Interviewer: What surface of the target does this binder cover?

Designer: It covers a patch of loops and helices on TehB, a putative S-adenosyl-L-methionine-dependent methyltransferase from Acidimicrobiaceae, where aromatic side chains lie among charged ones. The binder is a helical minibinder of 87 residues.

Interviewer: The target sequence is: MSGATAWNQRYRESDRLWIPDADPSLKDAVAHIAPTDALDLGCGEGRNSLFLARAGFQVTAVDFADVALDRLQAVAGNEGLTIETICEDMFTYLTTAQSFHFVVLANIHPERRERLNLYERLHHIVAPGGWLYIIGHHVDSFGIAGPPNKDLLIDEEEIRAAFNGFLVHTLTKVSDVSDHGHAAPSLVAVLERPIELPT

The starting binder is: MSEEEKERREEEALEEILEELEKAPPSLKKEVKALARVLKAFHRGMGLEEKVVFNAIREYLRKHPELEEKVLELFERYARIREKNRR

Structure prediction before any mutation:
């Protein structure tokens, strides 16, 4: 059977306006946060963006893959949701982006040098009093499941160092079930940037 | 097999796809560049799902069915290697 036929059988449902549900840990994180402006960096087809919009957030969704954003907009339109999409490389977007009160970085795995640079830029993007949600593969997943490259994995020490001065609400491993049925730990971080009072 | 060898096999499978894309006629230069970005981002774990890559291949290459079929075949091989390494 040709590769095209195998893929067509696997993804016949691609004509349906269906996008996977949001991360369970994202749902937990927002349960106690009033809806505000939100940024979804590297949103893909927008499972987290759609959840946030349904919850009343004013969502800006950034991804460079126009085919993914097209599907997001089709689903959002069918549900009567308004989501601003920006088709741009996230690192380029962040050079001129405004600040946001809720920022999502979900399942984005740049190598360590790029990742640390990204975190530094997020200090400016997360508004004072704003929140940051991060989920990614934990270093303890190495050799169990996930990428065979430790440079793509994150740990608690890296997050604490990168966001020194933020309030830590959550910084824990969770058991994540991949699309392939494997269980490997992810790190979930929910951080809050303190409000700076005028002096 | 070492983790370095697993990573090398994934990179070799990705390179086969990228080399096949270089055979595209000049009229598809923009689409090939966009698709190469999608494939590299998926390889690096930049939040893209396998379904998004499949749809991108179909959308960007639909005017060249022979290239589309070949790239889907190579992507299937790549995806299988990646899945095995990440089990």
């Amino acid at each position: 059977m040709s590769g095209a036929t195998a893929w067509n059988q696997r993804y016949r449902e691609s004509d349906r306006l269906w996008i996977p549900d949001a991360d369970p840990s994202l749902k937990d994180a927002v349960a106690h946060i009033a809806p505000t402006d939100a940024l979804d960096l590297g949103c893909g087809e927008g499972r987290n963006s759609l959840f946030l919009a349904r919850a009343g957030f004013q969502v800006t969704a950034v991804d460079f893959a126009d085919v993914a954003l097209d599907r997001l907009q089709a689903v959002a339109g069918n549900e009567g949701l308004t989501i601003e999409t920006i088709c741009e490389d996230m690192f380029t977007y962040l050079t001129t982006a405004q600040s946001f009160h809720f920022v999502v970085l979900a399942n984005i795995h740049p190598e360590r040098r790029e990742r640390l640079n990204l975190y530094e830029r997020l200090h400016h993007i997360v508004a004072p009093g704003g929140w940051l949600y991060i989920i990614g593969h934990h270093v303890d997943s190495f050799g169990i499941a996930g990428p065979p490259n430790k440079d793509l994995l994150i740990d608690e020490e890296e997050i604490r160092a990168a966001f020194n001065g933020f309030l830590v609400h959550t910084l824990t491993k969770v058991s994540d079930v991949s699309d392939h049925g494997h269980a490997a730990p992810s790190l979930v971080a929910v951080l809050e940037r303190p409000i700076e009072l005028p002096t | 097999m070492s983790e370095e060898e697993k990573e090398r096999r994934e990179e070799e499978a990705l390179e086969e796809i990228l080399e096949e894309l270089e055979k595209a006629p000049p009229s598809l230069k923009k689409e090939v560049k966009a698709l190469a970005r999608v494939l590299k981002a998926f390889h690096r774990g930049m939040g893209l799902e396998e379904k998004v890559v499949f749809n991108a291949i179909r959308e960007y290459l639909r005017k060249h069915p022979e290239l589309e079929e070949k790239v889907l075949e190579l992507f299937e091989r790549y995806a299988r290697i990646r899945e095995k390494n990440r089990r």

What kind of evidence do we have?

Designer: Every structure and outcome here reflects how a prediction model sees the interface, and none is a laboratory measurement. Each mutant is built on the current lead, the best design so far, and compared with it.

Interviewer: What happens with Lys51Leu/Glu76Trp?

Designer: Predicted affinity decreases. In the starting binder, Lys51 on helix 3 forms a salt bridge with target Glu45 and hydrogen-bonds to the backbone of target Trp18, while Glu76 on helix 4 rests against target Trp7. Leucine can make neither polar interaction, which may matter, but the mutant has no reliable pose and either substitution could be responsible.

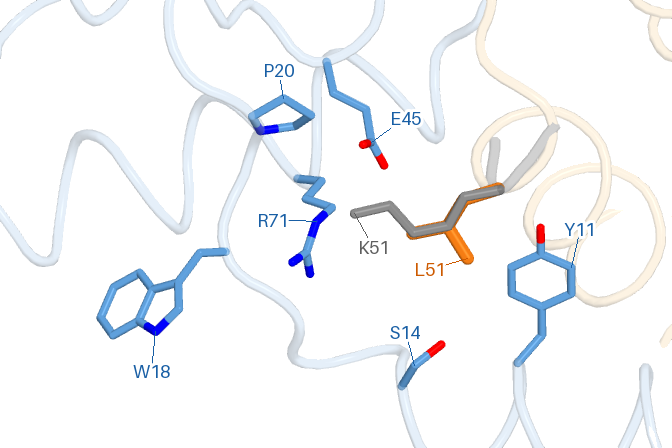
Lys51Leu near target Tyr11, Trp18 and Glu45, with the old side chain gray, the new one orange and target residues blue. These views use one predicted model apiece and draw its polar contacts as dashes; the text counts only contacts that most of the models share.

Interviewer: And Glu50Thr/Phe54Glu, on helix 3?

Designer: The pair is predicted to diminish binding. Both original residues touch target Trp7; Glu50 also bonds with target Arg10 and Tyr11, and Phe54 lies against that tyrosine. Swapping a ring for a charge beside these aromatics is plausibly costly, though the mutant's placement is too uncertain to tell.

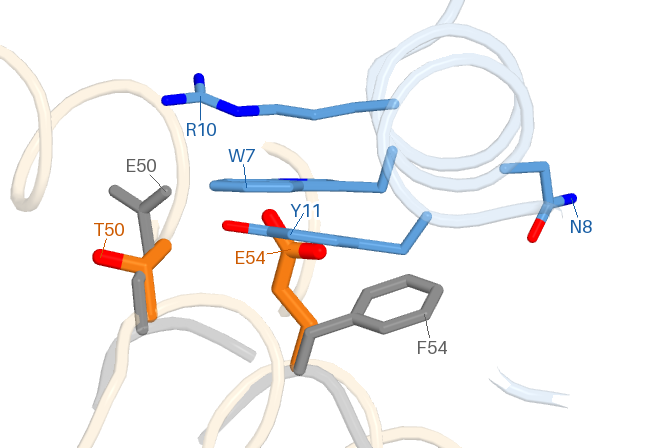
Glu50Thr/Phe54Glu laid onto the earlier design's pose, with target Trp7, Arg10 and Tyr11.

Interviewer: What about Glu7Phe, on helix 1?

Designer: Predicted binding is improved, and this becomes the current lead. The binder gives up a hydrogen bond to target Asn149 and sets the new ring against target Pro148. Aromatic rings often pair well with proline, which may explain the gain, although new contacts with target Arg10 and Arg16 also appear elsewhere.

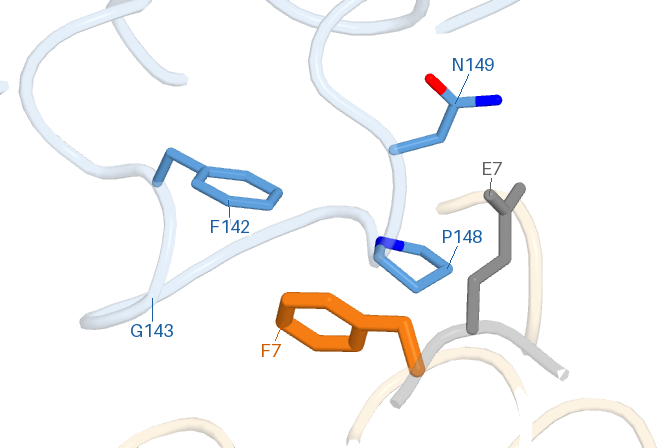
Glu7Phe with target Phe142, Pro148 and Asn149.

Interviewer: How does Glu50Val fare?

Designer: It is predicted to be deleterious. Valine cannot reproduce the glutamate's salt bridge to target Arg10 or its hydrogen bond to target Tyr11. That may be the cost in this particular background, but there is no dependable pose to check.

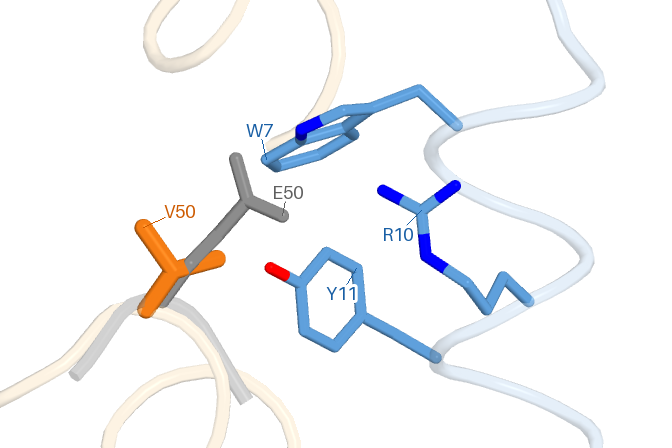
Glu50Val with target Trp7, Arg10 and Tyr11.

Interviewer: And Glu76Ile?

Designer: Predicted binding is reduced. Binder Glu76 lies against target Trp7, so a hydrophobic replacement might seem suitable. The mutant cannot be placed with confidence, however, and the contacts leave the loss unexplained.

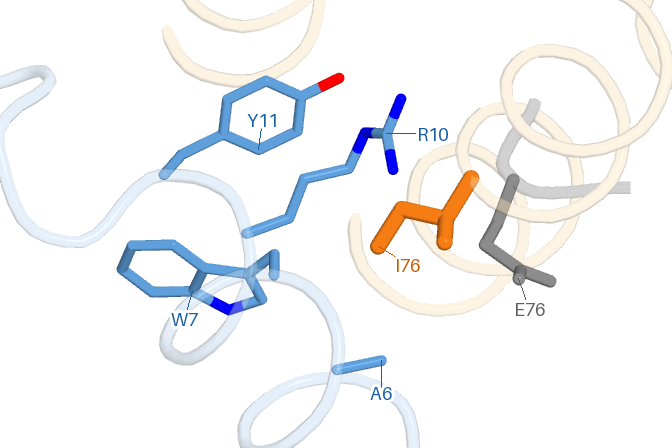
Glu76Ile with target Ala6, Trp7, Arg10 and Tyr11.

Interviewer: What does Ala34Gln/Lys70Arg do?

Designer: It is predicted to boost binding, and both substitutions are carried forward. On helix 2, glutamine reaches the backbone of target Phe64 with a hydrogen bond, where alanine had no stable contact. Nearby, binder Val38 meets Phe64 and binder Arg37 regains a salt bridge to target Asp89. Position 70 on helix 4 makes no lasting contact either way, so Gln34 is the likelier contributor, though it is not isolated.

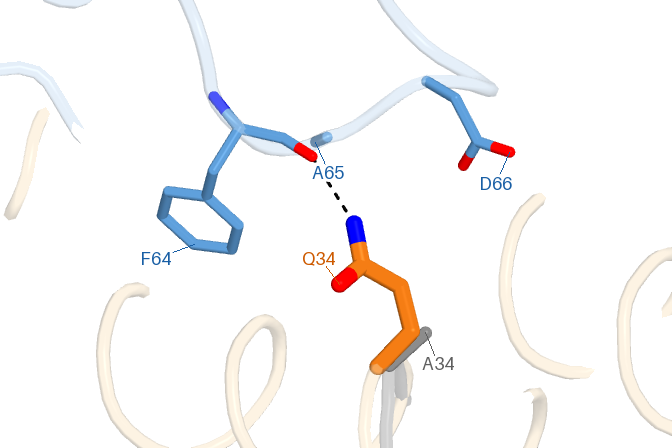
Ala34Gln with target Phe64, Ala65 and Asp66.

Interviewer: What about Glu50Val/Val52Gly?

Designer: Predicted affinity increases greatly, making this the current lead. Val50 loses the glutamate's polar bonds but still sits against target Trp7 and Tyr11. Gly52 only grazes target Glu45, which valine pressed against. In the binder's loop, Leu48 now meets target Gly44 and Ala68, and Gly45 recovers a backbone-to-backbone hydrogen bond with target His109 that the previous step had lost.

Removing bulk at position 52 may let that loop settle. Since Glu50Val alone lowers predicted affinity in an earlier lead, either its effect depends on context or the glycine outweighs it.

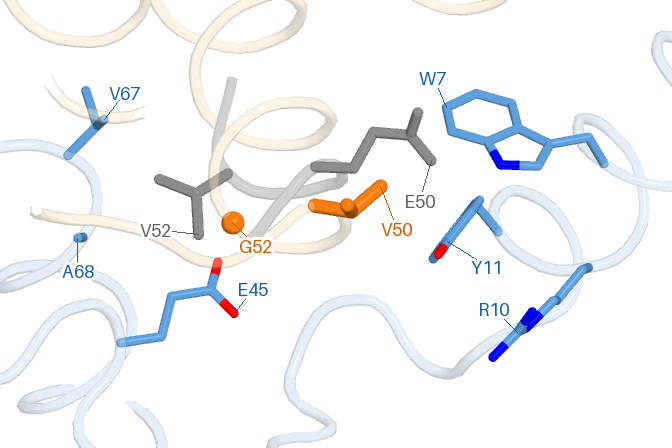
Glu50Val/Val52Gly with target Trp7, Tyr11, Glu45 and Ala68.

Interviewer: And Arg44Asn/Glu76Pro?

Designer: Predicted binding is sharply reduced, with no trustworthy pose. Binder Arg44, on helix 2, only brushes target His109 and Leu152, while Glu76 contacts target Trp7. Proline lacks the backbone hydrogen a helix needs, so distortion of helix 4 is a reasonable guess, without excluding a cost from Asn44.

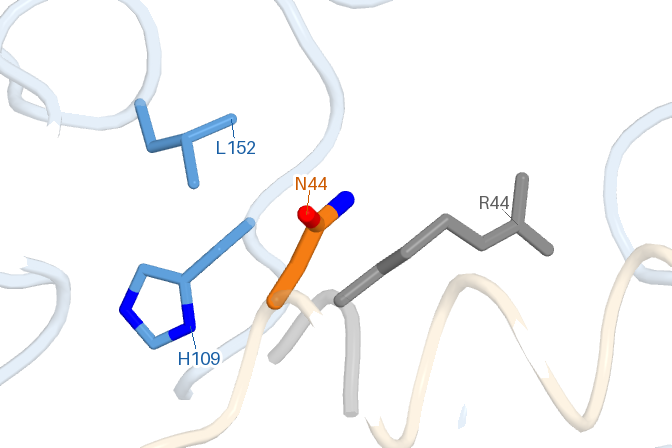
Arg44Asn with target His109 and Leu152.

Interviewer: How does Gly45Gln/Arg86Leu come out?

Designer: It is predicted to be strongly deleterious. Gln45 keeps the bond between its backbone and that of target His109, and adds contact with target Pro147. At the end of helix 4, position 86 moves from target Ala145 to Gly146 and Pro147. Meanwhile binder Lys51 loses its salt bridge to target Glu45, so the new packing may come at the expense of the fit elsewhere.

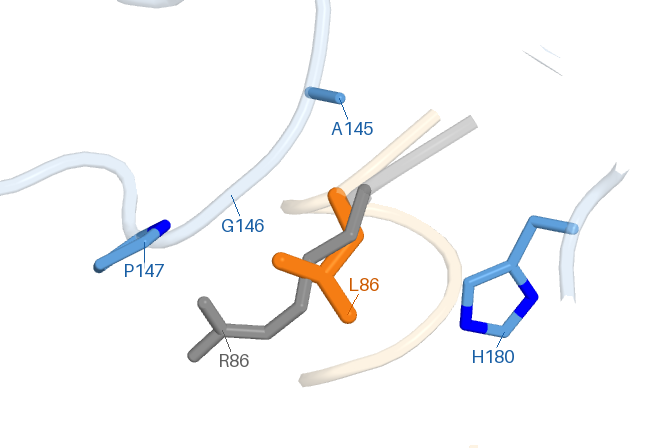
Arg86Leu with target Ala145, Gly146 and Pro147.

Interviewer: What about Ala79Leu, on helix 4?

Designer: This substitution is predicted to be beneficial and joins the current lead. Both side chains touch target Trp7, and no new partner appears. The larger leucine presumably covers the indole ring more fully while remaining comfortable in a helix.

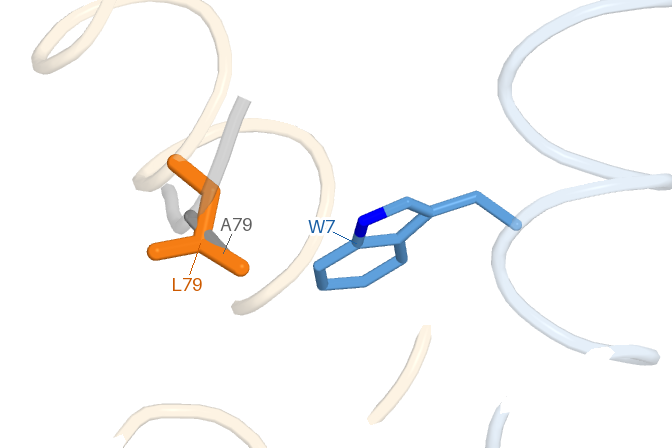
Ala79Leu with target Trp7.

Interviewer: And Met46Ile/Gly52Val?

Designer: Predicted affinity decreases steeply. In the binder's loop, flexible Met46 reaches target Phe91, Ile108, His109 and Pro110; branched isoleucine retains only Ile108 and Pro110. Val52 again presses on target Glu45, binder Leu48 leaves target Gly44 and Ala65, and binder Gly45 loses its backbone pairing with His109. That fits the idea that position 52 should stay small, though the two effects cannot be separated.

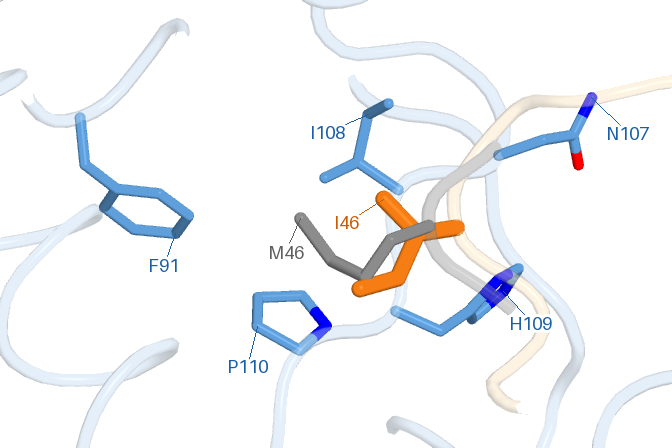
Met46Ile with target Phe91, Ile108, His109 and Pro110.

Interviewer: What happens with Phe7Ile/Ala41Ile?

Designer: The pair is predicted to diminish binding greatly. Ile7 merely skims target Pro148 and Asn149, where phenylalanine lay against the proline. On helix 2, Ile41 touches target Phe64 as alanine did, but binder Leu48 loses target Ala68. The missing ring, the added bulk at position 41, or both could be at fault.

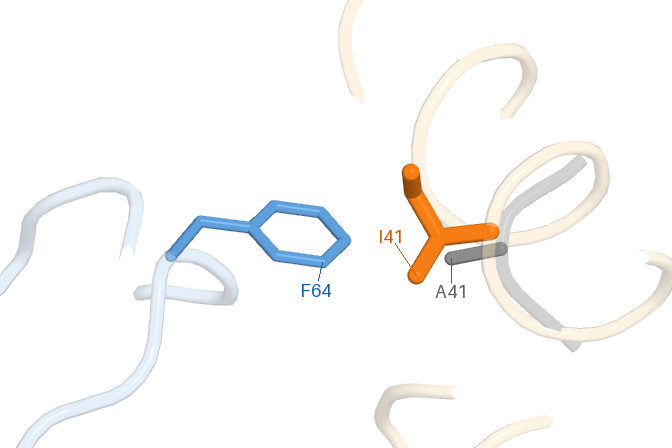
Ala41Ile with target Phe64.

Interviewer: And with Phe54Leu/Glu76Leu?

Designer: There is a large decrease in predicted affinity. Leu54 keeps target Tyr11 but no longer reaches Trp7, while Leu76 keeps target Trp7 but drops Asn8. The binder's loop also loses some of its hold. Leucine may be too small to span both aromatics from position 54, although Glu76Leu may share the blame.

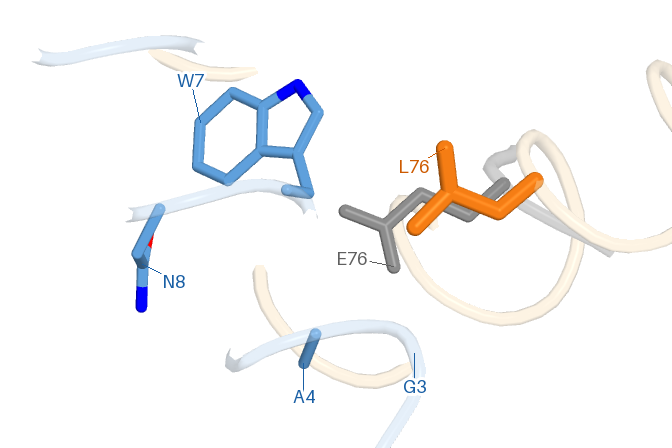
Glu76Leu with target Ala4, Trp7 and Asn8.

Interviewer: How does Arg58Glu, on helix 3, fare?

Designer: Predicted binding is reduced. Arginine forms a salt bridge with target Asp15, despite sitting near the positive target Arg12. Glutamate still touches and hydrogen-bonds to target Tyr11, but forfeits the bridge. Pairing with Asp15 seems to be worth more than relieving the repulsion.

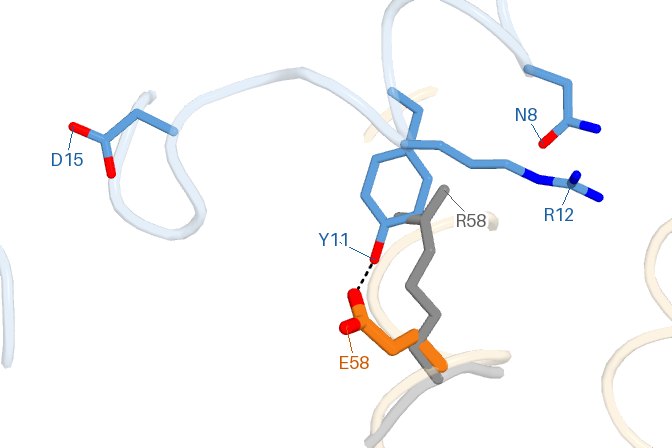
Arg58Glu with target Tyr11, Arg12 and Asp15.

Interviewer: What about Met46Pro/Leu79Ala?

Designer: It is predicted to be highly deleterious, and the binder shifts on the target. Pro46 touches target Asn107 and His109 but abandons Phe91, Ile108 and Pro110, and binder Gly45 loses its hydrogen bonds to His109. Proline may reshape the loop. Ala79 still meets target Trp7, but it undoes an earlier predicted gain, so both substitutions probably contribute.

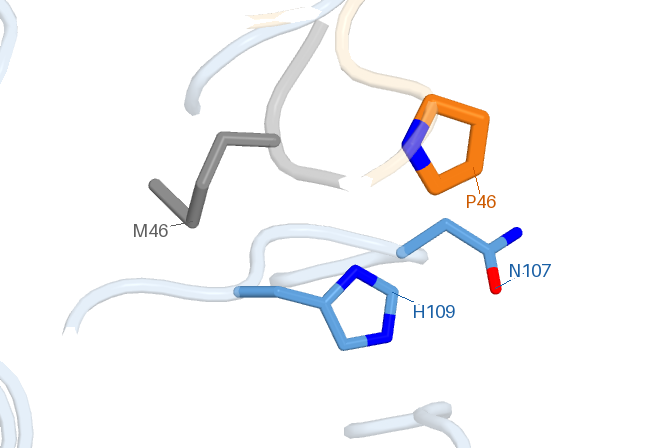
Met46Pro with target Asn107 and His109, the old binder laid onto the new pose.

Interviewer: And Gly45Ser?

Designer: Predicted binding is essentially unchanged, so the current lead keeps glycine. Serine preserves the backbone pairing with target His109 and rests against that residue, though the glycine's other hydrogen bond to it is gone. There appears to be room for a small side chain here.

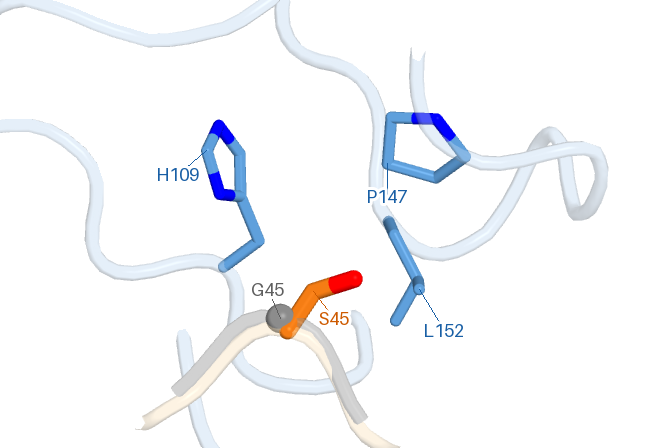
Gly45Ser with target His109, Pro147 and Leu152.

Interviewer: What does Lys51His/Leu72Asp do?

Designer: It is predicted to be about neutral and is not carried forward. His51 stays against target Tyr11, Trp18 and Pro20, replaces the salt bridge to Glu45 with a hydrogen bond, and loses the bond to the Trp18 backbone. On helix 4, Asp72 hydrogen-bonds to target Asn8 and forms a salt bridge with Arg12, both of which leucine hardly reached, while binder Leu79 leaves target Trp7. Gains and losses may cancel.

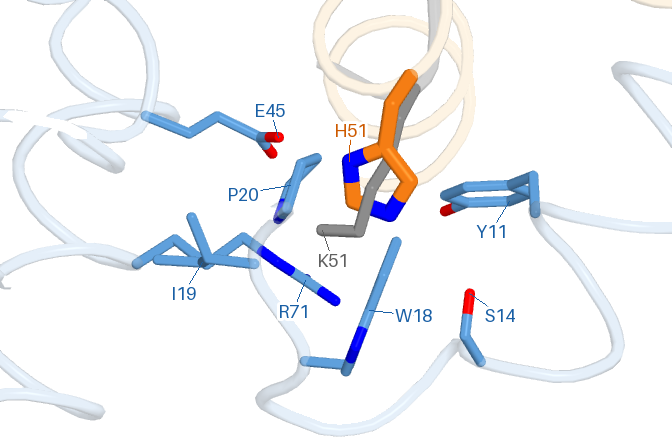
Lys51His with target Tyr11, Trp18, Pro20 and Glu45.

Interviewer: Which design is best overall?

Designer: The one carrying Glu7Phe/Ala34Gln/Glu50Val/Val52Gly/Lys70Arg/Ala79Leu. Its predicted binding is greatly improved over the start, and its interface is modelled with confidence.

Its sequence is: MSEEEKFRREEEALEEILEELEKAPPSLKKEVKQLARVLKAFHRGMGLEVKGVFNAIREYLRKHPELEERVLELFERYLRIREKNRR

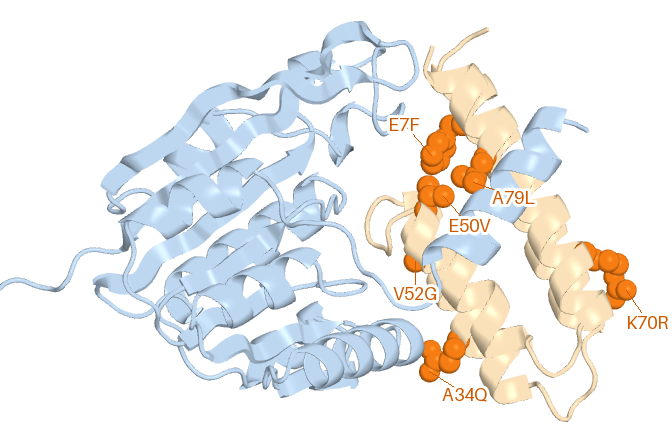
The final complex, with the target pale blue, the binder pale orange and side chains that differ from the start as orange spheres.

Interviewer: So what does this target want from a binder?

Designer: The predictions favor hydrophobic cover for target Trp7 and Tyr11, supplied by binder Phe54 with Leu79 alongside, and an aromatic ring at binder position 7 against target Pro148. They also favor a closely seated binder loop: glycine or serine at 45 beside target His109, a long, flexible Met46 reaching target Phe91 and Pro110, and Leu48 against target Gly44 and Ala68, probably helped by glycine at 52.

Polar positions do best with matching partners. Binder position 51 suits a side chain that can bond to target Glu45, position 58 a positive charge for target Asp15, and position 34 possibly a hydrogen-bonding group for the backbone of target Phe64.

The predictions argue against reversing the charge at binder position 58 and against replacing Glu76, since every mutant that changes it fares worse. More tentatively, because the evidence comes from paired substitutions, they disfavor proline in the loop or helix 4, bulky residues at 41, 45 and 52, and giving up the ring at 54.